# Designing a minibinder against a bacterial ATP-binding cassette protein

The target is a bacterial ATP-binding cassette domain-containing protein. The site spans helices and loops, where aromatic and aliphatic side chains lie among charged residues and exposed backbone.

Target sequence: MKLSLGNVRLPLSAFDLEVNAELTARRTGIFGPSGAGKTSLLETIAGLRETASGAIYFNETSFTGLPVRMRQIGYVPQDDSLFPNLDVRRNLLYGRPSAANQPAFSFEHVTQFLGIEPLLARDVRQLSRGERQRVTIGRALLSEPRLLLLDEPLTGLDRDLREIILKQLKKLPNEFDLPMLYVTHDRAEAIALCDEVLLIERGKIVGRGAPGEVLRSHISG

The starting binder has 63 residues and three helices: MFDKEEKKIVKLFDKLAKVFKSNDKNDEKFKKEFEKFDKAFKKYGSKFGPDILLYYLLKYLRK

Predicted starting complex, target first:
């Protein structure tokens, strides 16, 4: 896996996002203060925002100008996004390709991995926040993505639930052969989960390396 | 950004989201708009991740 961000520039309200990097780690953290451009970077990679200039490649494929639906990206936002008119099972399957006779990710495997089999018949409005986030992750996985983007997915969860989901996320790239980008402002999450961290300030990469190295020397403001 | 076909799906979801936001007591109206969105989504956006679309719409609904 190689995600190349070749001189990507995107004007934001207070500064420009300006990123030049090649990412090869299985679990890459994007760390920095609120408003640093972390979400805008994820949205640009996903195709929800167009670059003013620069190029984005995932392996040999140019994402630049490629429609969102063709990028095969799974996206787990900070707020859960379940359809309230569908039960858990139907939410999980909503974006799953219907033409595949042999899907890459088994429904049973995903639901067992996330521990959500007992929830399948439930109304999503009855789920706890942690349960909804695990269903959201499951739906993203069942869309058969090539890259998983997570935007502060554990914000607002209590410590015990956060620990459970973090353990699942740490195992996820190897379990499904699926690299991830993980946006967080929490040092403990980045240290526990990520192989490499990009430190973002005012839209620029100001540090990069192993979490223990980069985050130890950098005091958040 | 969204291509021409994806923009049609987004437009249908905008209608659905307005019914959703303003009328959580009228399941029948919501079901009608959801059926239109669902039909378009399955026809043109079979690989379109629903989490990305819902993120966009949640951002829209928070206005």
């Amino acid at each position: 896996m190689k995600l190349s961000l070749g001189n990507v520039r995107l004007p934001l309200s207070a500064f420009d996002l300006e990123v030049n990097a090649e990412l090869t780690a299985r679990r890459t953290g994007i760390f920095g203060p609120s408003g640093a451009g972390k979400t805008s970077l994820l949205e640009t990679i996903a195709g929800l925002r167009e670059t003013a200039s620069g190029a984005i490649y995932f392996n040999e494929t140019s994402f630049t100008g490629l429609p969102v639906r063709m990028r095969q990206i799974g996206y787990v936002p900070q707020d859960d996004s379940l359809f309230p008119n569908l039960d858990v099972r139907r939410n999980l399957l909503y974006g799953r390709p219907s033409a595949a006779n042999q899907p890459a990710f088994s429904f049973e495997h995903v639901t067992q991995f996330l521990g959500i089999e007992p929830l399948l018949a439930r109304d999503v409005r009855q789920l706890s926040r942690g349960e909804r986030q695990r269903v959201t992750i499951g739906r993203a996985l069942l869309s058969e993505p090539r890259l998983l983007l997570l935007d502060e997915p554990l914000t607002g969860l209590d410590r015990d639930l956060r620990e459970i989901i973090l353990k699942q996320l740490k195992k996820l790239p190897n379990e499904f052969d699926l690299p991830m980008l993980y946006v967080t402002h929490d040092r403990a999450e980045a240290i526990a989960l990520c192989d490499e961290v990009l430190l973002i300030e005012r839209g620029k990469i100001v540090g990069r390396g192993a979490p223990g190295e980069v985050l130890r020397s950098h005091i958040s403001g | 950004m969204f291509d021409k076909e994806e923009k049609k799906i987004v437009k249908l979801f905008d209608k659905l989201a307005k019914v959703f936001k303003s009328n959580d007591k009228n399941d029948e109206k919501f079901k009608k708009e959801f059926e239109k969105f669902d039909k378009a989504f399955k026809k043109y956006g079979s690989k379109f991740g629903p989490d990305i679309l819902l993120y966009y719409l949640l951002k829209y609904l928070r206005k």

All structures and outcomes here are computed predictions, untested in the laboratory. Each candidate adds swaps to the template, the best design so far, and these carry forward only if the candidate outperforms it.

## Helix 2 and the target's aromatic patch

How does the starting design respond to Asp3Lys + Phe30Tyr + Phe34Tyr? The candidate ranks worse. In the template, N-terminal Asp3 forms a salt bridge with target Arg69, while Phe30 and Phe34 on helix 2 meet target Asn85, with Phe34 also reaching target Phe83, Leu86 and Tyr94. Charge repulsion or buried hydroxyls could be responsible, but the candidate cannot be placed reliably.

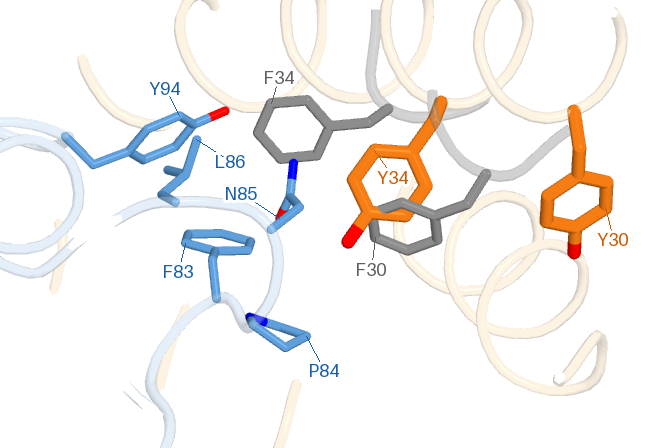
Phe34Tyr + Phe30Tyr overlaid on the template's pose near target Phe83, Asn85 and Tyr94, with old side chains gray, new ones orange and target residues blue. Dashes in these pictures mark polar contacts in a single prediction; the discussion ignores those that don't recur across predictions.

What comes of Phe30Gln + Phe34Leu? Predicted affinity is far lower, and no dependable pose emerges. Both swaps remove rings from the helix 2 face that covers target Phe83 and Asn85, suggesting that polar glutamine and smaller leucine together supply too little packing surface.

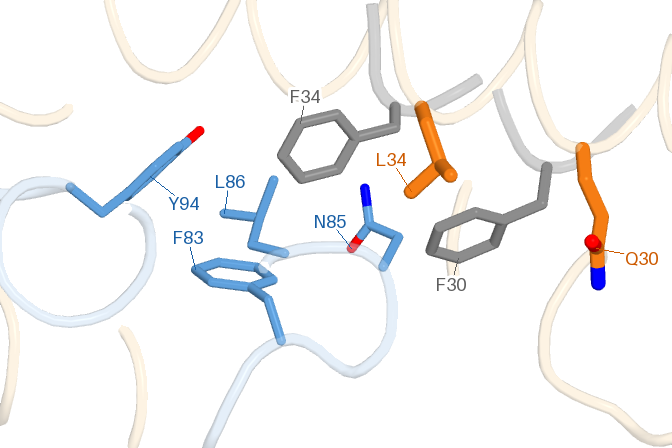
Phe34Leu + Phe30Gln overlaid on the template's pose beside target Phe83, Asn85, Leu86 and Tyr94.

How does Phe30Leu + Phe37Val + Tyr55Lys fare? It underperforms in silico. Along with Phe30, the binder gives up Phe37, which lies against target Phe83 and Tyr94, and helix 3's Tyr55, which rests on target Leu48, Tyr75 and Pro77. The new placement is uncertain, but losing three rings probably costs hydrophobic contact.

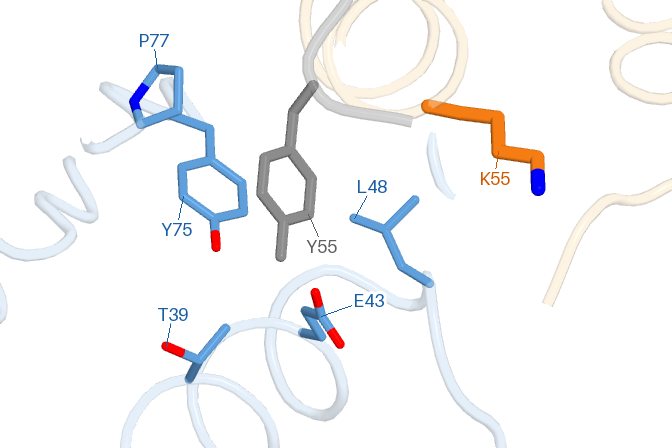
Tyr55Lys overlaid on the template's pose near target Glu43, Leu48, Tyr75 and Pro77.

## Helix 3 and the loop leading into it

Where does Met1Gly + Lys47Asp + Ile52Ala rank? It ranks far better and becomes the template. Binder Gly1 keeps the backbone hydrogen bond to target Gly47, and loop residue 47 only grazes the target before and after. On helix 3, Ile52 presses against target Leu48, Val68, Ile73 and Tyr75, whereas alanine merely brushes them.

Elsewhere, binder Tyr44 gains contact with target Arg69, and binder Ser46 bonds backbone to backbone with target Ala99. Less bulk at position 52 may let the binder settle closer, although no swap is isolated.

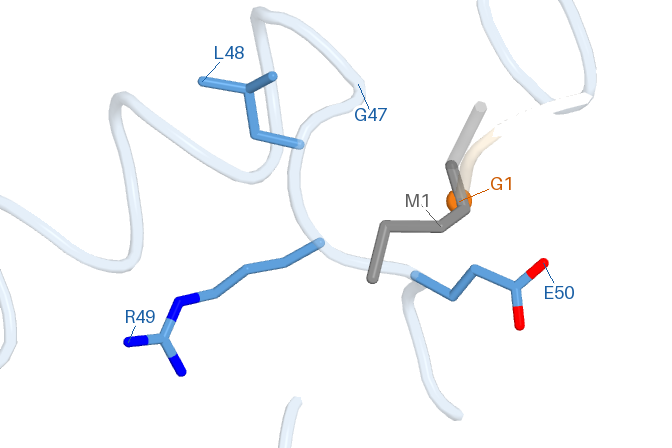
Met1Gly beside target Gly47, Leu48 and Glu50.

What does Tyr55Phe + Arg62Lys do? It lowers predicted affinity. On helix 3, Phe55 retains the ring's packing but lacks the hydroxyl that bonds to target Glu43. Binder residue 62 trades contact with target Asp79 for a salt bridge and a hydrogen bond to target Asp80. These contacts do not reveal which swap is costly.

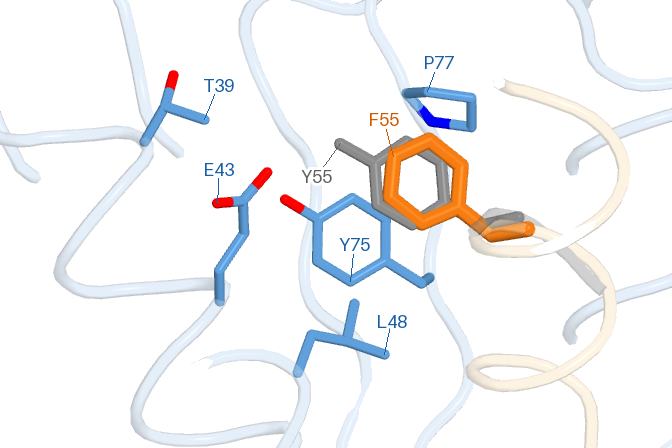
Tyr55Phe among target Glu43, Leu48, Tyr75 and Pro77.

How does Phe37Leu + Tyr44Trp + Asp51Trp compare with the template? It ranks far worse. Binder Asp51, early in helix 3, pairs with target Arg139 and bonds to the backbone of target Tyr75. Tryptophan instead lies against target Val68 and Arg69 in a shifted pose. On helix 2, Leu37 scarcely reaches target Tyr94 and Trp44 has no stable partner. Bulk in place of a fitted charge plausibly contributes.

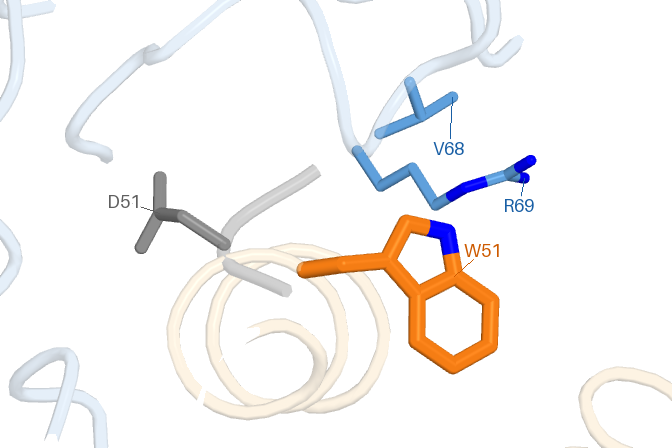
Asp51Trp near target Val68 and Arg69, with the old binder overlaid on the new pose.

What follows from Phe30Arg + Leu58Tyr? The candidate underperforms in silico. Tyr58 on helix 3 keeps leucine's contacts with target Ser81, Leu82 and Phe83 and adds hydrogen bonds to that loop's backbone, while binder Arg30 loses touch with target Asn85. The new bonds may not repay the lost packing or the cost of burying a hydroxyl.

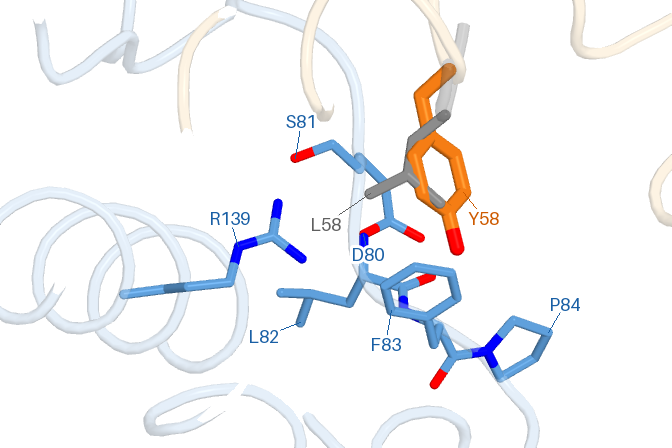
Leu58Tyr against target Ser81, Leu82 and Phe83.

How does Phe37Tyr + Phe48Ala + Gly49Ser perform? It outperforms the template in silico and replaces it. Binder Tyr37 still covers target Phe83 and Tyr94. In the binder's loop, Ala48 keeps target Arg69 but releases target Met70 and Gln72, and Asp47 gains a salt bridge to that arginine. Where glycine made only glancing contact, Ser49 meets target Gln72 and hydrogen-bonds to target Ser143. Together, the swaps seem to improve the loop's polar fit.

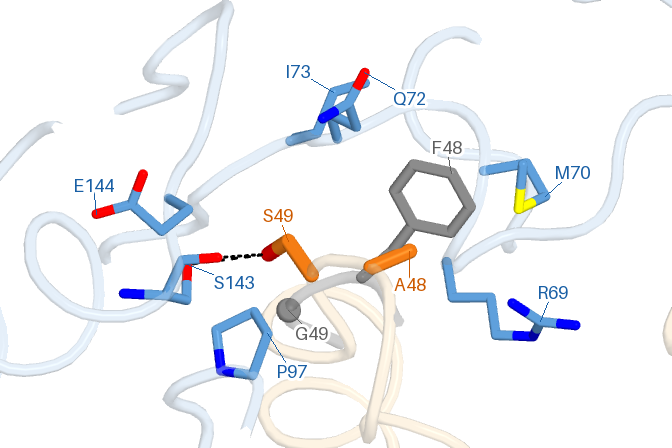
Gly49Ser + Phe48Ala near target Arg69, Met70, Gln72 and Ser143.

## The rim and centre of the interface

What is the effect of Phe20Asp + Phe30Tyr + Tyr44His? Predicted affinity is about the same, so the template stays. Asp20 on helix 1 loses phenylalanine's contact with target Pro84, while binder Tyr30 and His44 only skim target Asn85 and Arg69, respectively. Either these contacts are dispensable or gains elsewhere compensate, such as binder Tyr60 bonding to target Glu43.

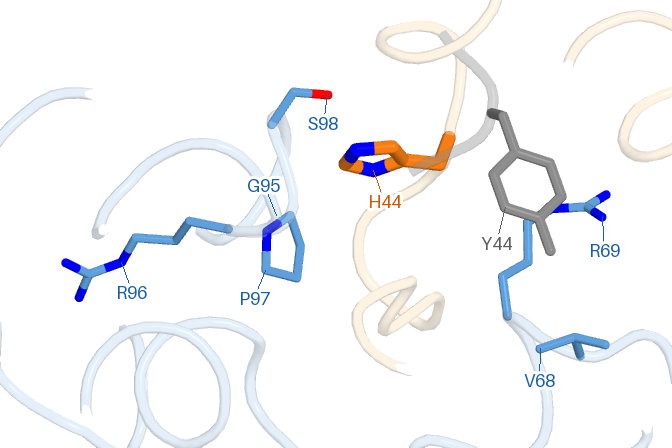
Tyr44His near target Arg69, Gly95 and Pro97.

Where does Gly45Leu + Ala52Trp + Tyr55Trp land? It ranks far worse. Leu45 on helix 2 reaches target Gly95, and both helix 3 tryptophans contact target Leu48, but residue 55 no longer bonds to target Glu43. Binder Glu6, Tyr44 and Ser46 also lose hydrogen bonds, as though the added bulk holds the surfaces apart.

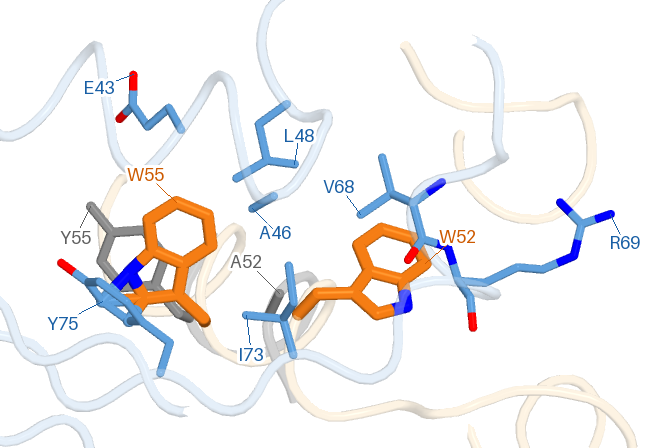
Tyr55Trp + Ala52Trp among target Glu43, Leu48, Val68 and Tyr75.

What happens with Phe41Leu + Asp51Asn + Leu53Ile? Predicted affinity is much lower. Binder Leu41 still meets target Tyr94, and Ile53 on helix 3 now leans on target Val68. Neutral Asn51, however, loses the salt bridge to target Arg139 and the bond to target Tyr75, and the pose shifts. Since asparagine is close to aspartate in size, the missing charge is a reasonable suspect.

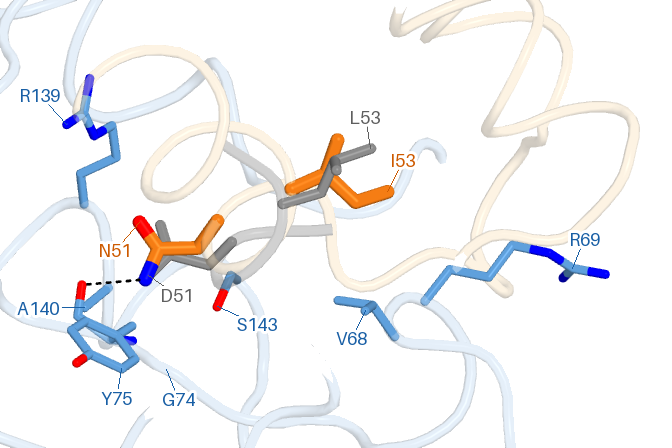
Asp51Asn + Leu53Ile near target Val68, Tyr75 and Arg139.

How does Tyr37His + Tyr44Met + Leu58Lys turn out? It underperforms heavily in silico, with no trustworthy pose. In the template, Tyr37 and Leu58 both contact target Phe83, and Tyr44 engages target Arg69. A polar ring and a charged chain may suit the surroundings of that phenylalanine poorly.

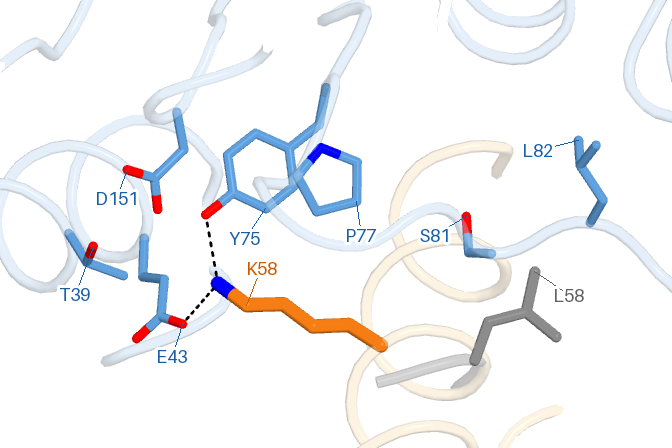
Leu58Lys with target Glu43, Tyr75, Pro77 and Ser81.

## The binder's loops and their neighbouring helices

What does Gly1Met + Ser49Thr + Ala52Pro bring? The candidate ranks worse. Binder Met1 rests on target Glu50 in place of glycine's hydrogen bond. Binder Thr49 keeps the bond to target Ser143's backbone but loses the one to its side chain, and binder Pro52 presses on the hydrophobic patch that alanine only brushes. Crowding might explain why binder Tyr44 and Asp47 lose bonds to target Arg69.

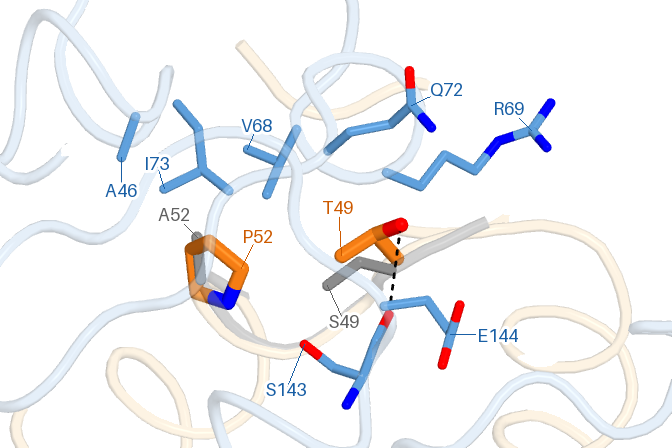
Ser49Thr + Ala52Pro near target Val68, Gln72, Ile73 and Ser143.

How does Phe41Ile + Ser46Ile measure up? Its predicted affinity is far lower. Ile41 on helix 2 hardly reaches target Tyr94, which the ring covers in the template. In the binder's loop, Ile46 lies against target Arg69, abandoning serine's backbone bonds to target Ser98 and Ala99. Branched isoleucine may both replace the ring poorly and reshape the loop.

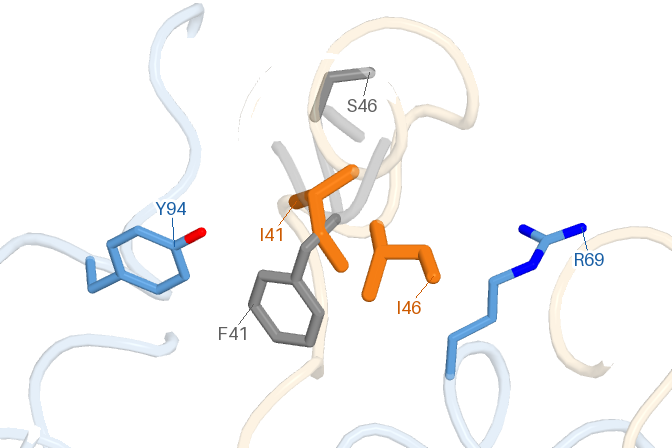
Ser46Ile + Phe41Ile beside target Arg69 and Tyr94, with the old binder overlaid on the new pose.

What results from Gly1Ala + Glu6Asp + Asp38Ala? It ranks far worse. In the template, Gly1 hydrogen-bonds to target Glu50, helix 1's Glu6 to the backbone of target Val68, and helix 2's Asp38 to target Tyr94. Shortening one acid and removing another could break their bonds, though the modelled pose is too uncertain to tell.

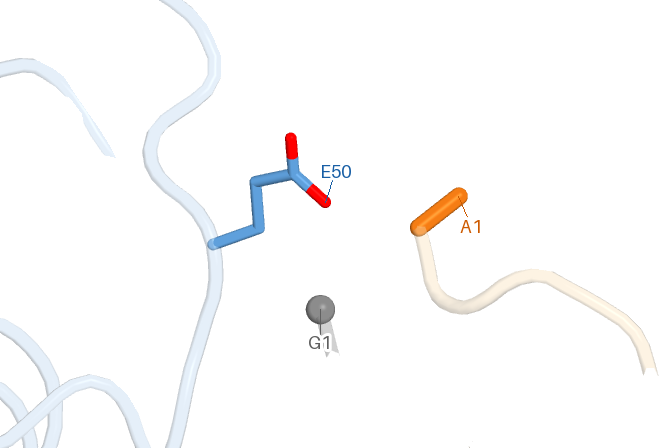
Gly1Ala overlaid on the template's pose next to target Glu50.

## Helix 3 around target Tyr75 and Arg139

How does Tyr37Phe + Phe41Tyr + Asp51Pro rank? It underperforms by a wide margin in silico. Both helix 2 rings keep their partners, but binder Pro51 makes neither the salt bridge to target Arg139 nor the bond to target Tyr75. This again points toward the aspartate, without isolating it.

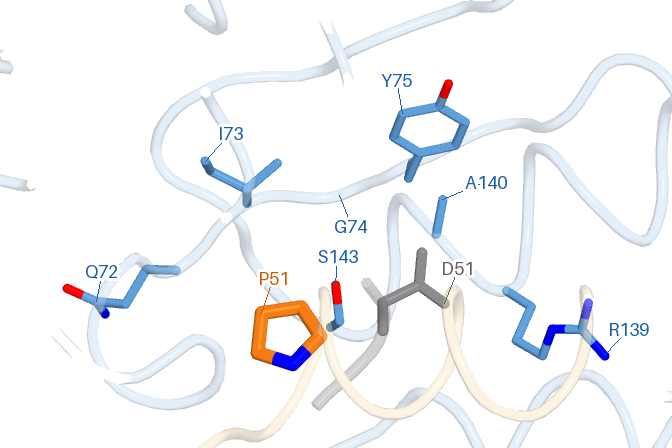
Asp51Pro near target Gly74, Tyr75, Arg139 and Ser143.

What comes of Leu54Ile + Tyr55Phe? Predicted affinity is higher, and both swaps join the template. Binder Ile54 keeps leucine's contacts with target Phe83, Tyr94 and Arg139. Binder Phe55 stays on target Leu48, Tyr75 and Pro77 without bonding to target Glu43, so that bond appears dispensable here. Tyr55Phe ranks worse alongside Arg62Lys on an earlier template, suggesting that the accompanying residues matter.

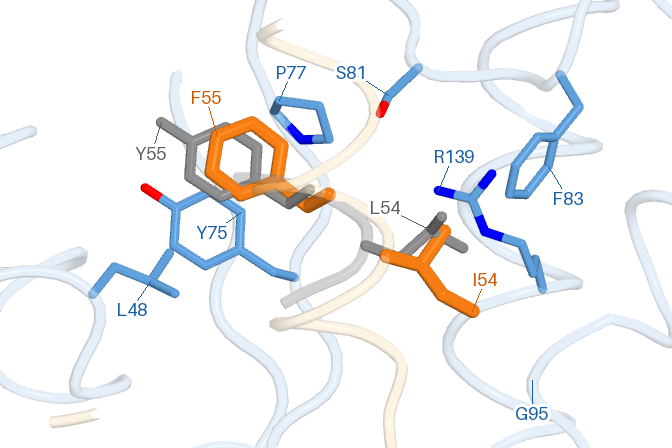
Tyr55Phe + Leu54Ile among target Leu48, Tyr75, Phe83 and Arg139.

How does Pro50Met + Leu58Glu fare? It ranks far worse. In the binder's loop, Met50 keeps proline's contact with target Gly95, adds a backbone bond to it and reaches target Arg69. Binder Glu58 remains against target Ser81 and Phe83 but loses target Leu82. A more flexible loop and a charge beside a hydrophobic ring are both plausible costs.

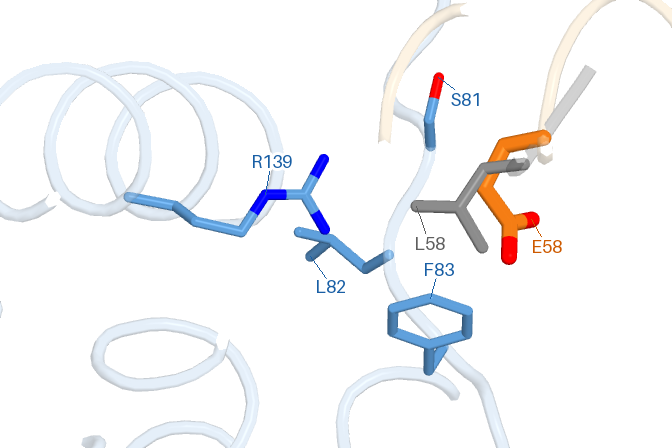
Leu58Glu beside target Ser81, Leu82, Phe83 and Arg139.

## The whole interface

The best design carries Met1Gly + Phe37Tyr + Lys47Asp + Phe48Ala + Gly49Ser + Ile52Ala + Leu54Ile + Tyr55Phe. It ranks far better than the start, and its interface is predicted with confidence.

Final sequence: GFDKEEKKIVKLFDKLAKVFKSNDKNDEKFKKEFEKYDKAFKKYGSDASPDALIFYLLKYLRK

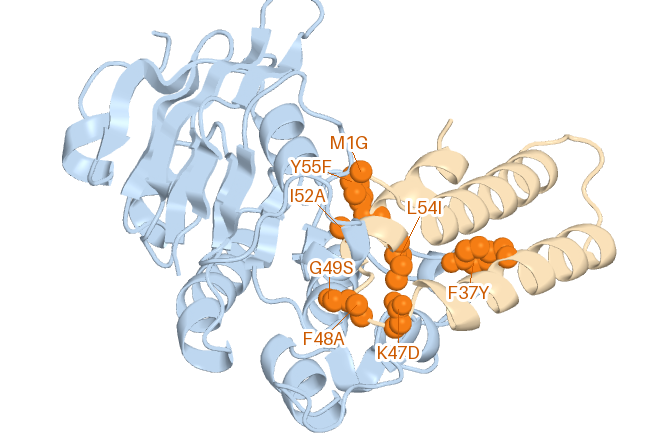
The final complex, with the target pale blue, the binder pale orange and side chains that differ from the start as orange spheres.

Because the swaps come in groups, preferences at single positions are inferences. At the centre, the predictions favor binder Asp51, paired with target Arg139 and the backbone of target Tyr75, next to a small residue such as Ala52. They also favor hydrophobic side chains at binder positions 54 and 58, phenylalanine at 55, and rings at 34, 37 and 41 across target Phe83 and Tyr94.

Around this core, the predictions favor glycine at binder position 1 and a loop of short side chains, Ser46, Asp47, Ala48 and Ser49, followed by Pro50. Acids at binder positions 3, 6 and 47 surround target Arg69, while binder Asp38 bonds to target Tyr94.

The same predictions argue against replacing the binder's Asp51, crowding its positions 45, 46 and 52, charging its position 58, or stripping the central rings from helix 2.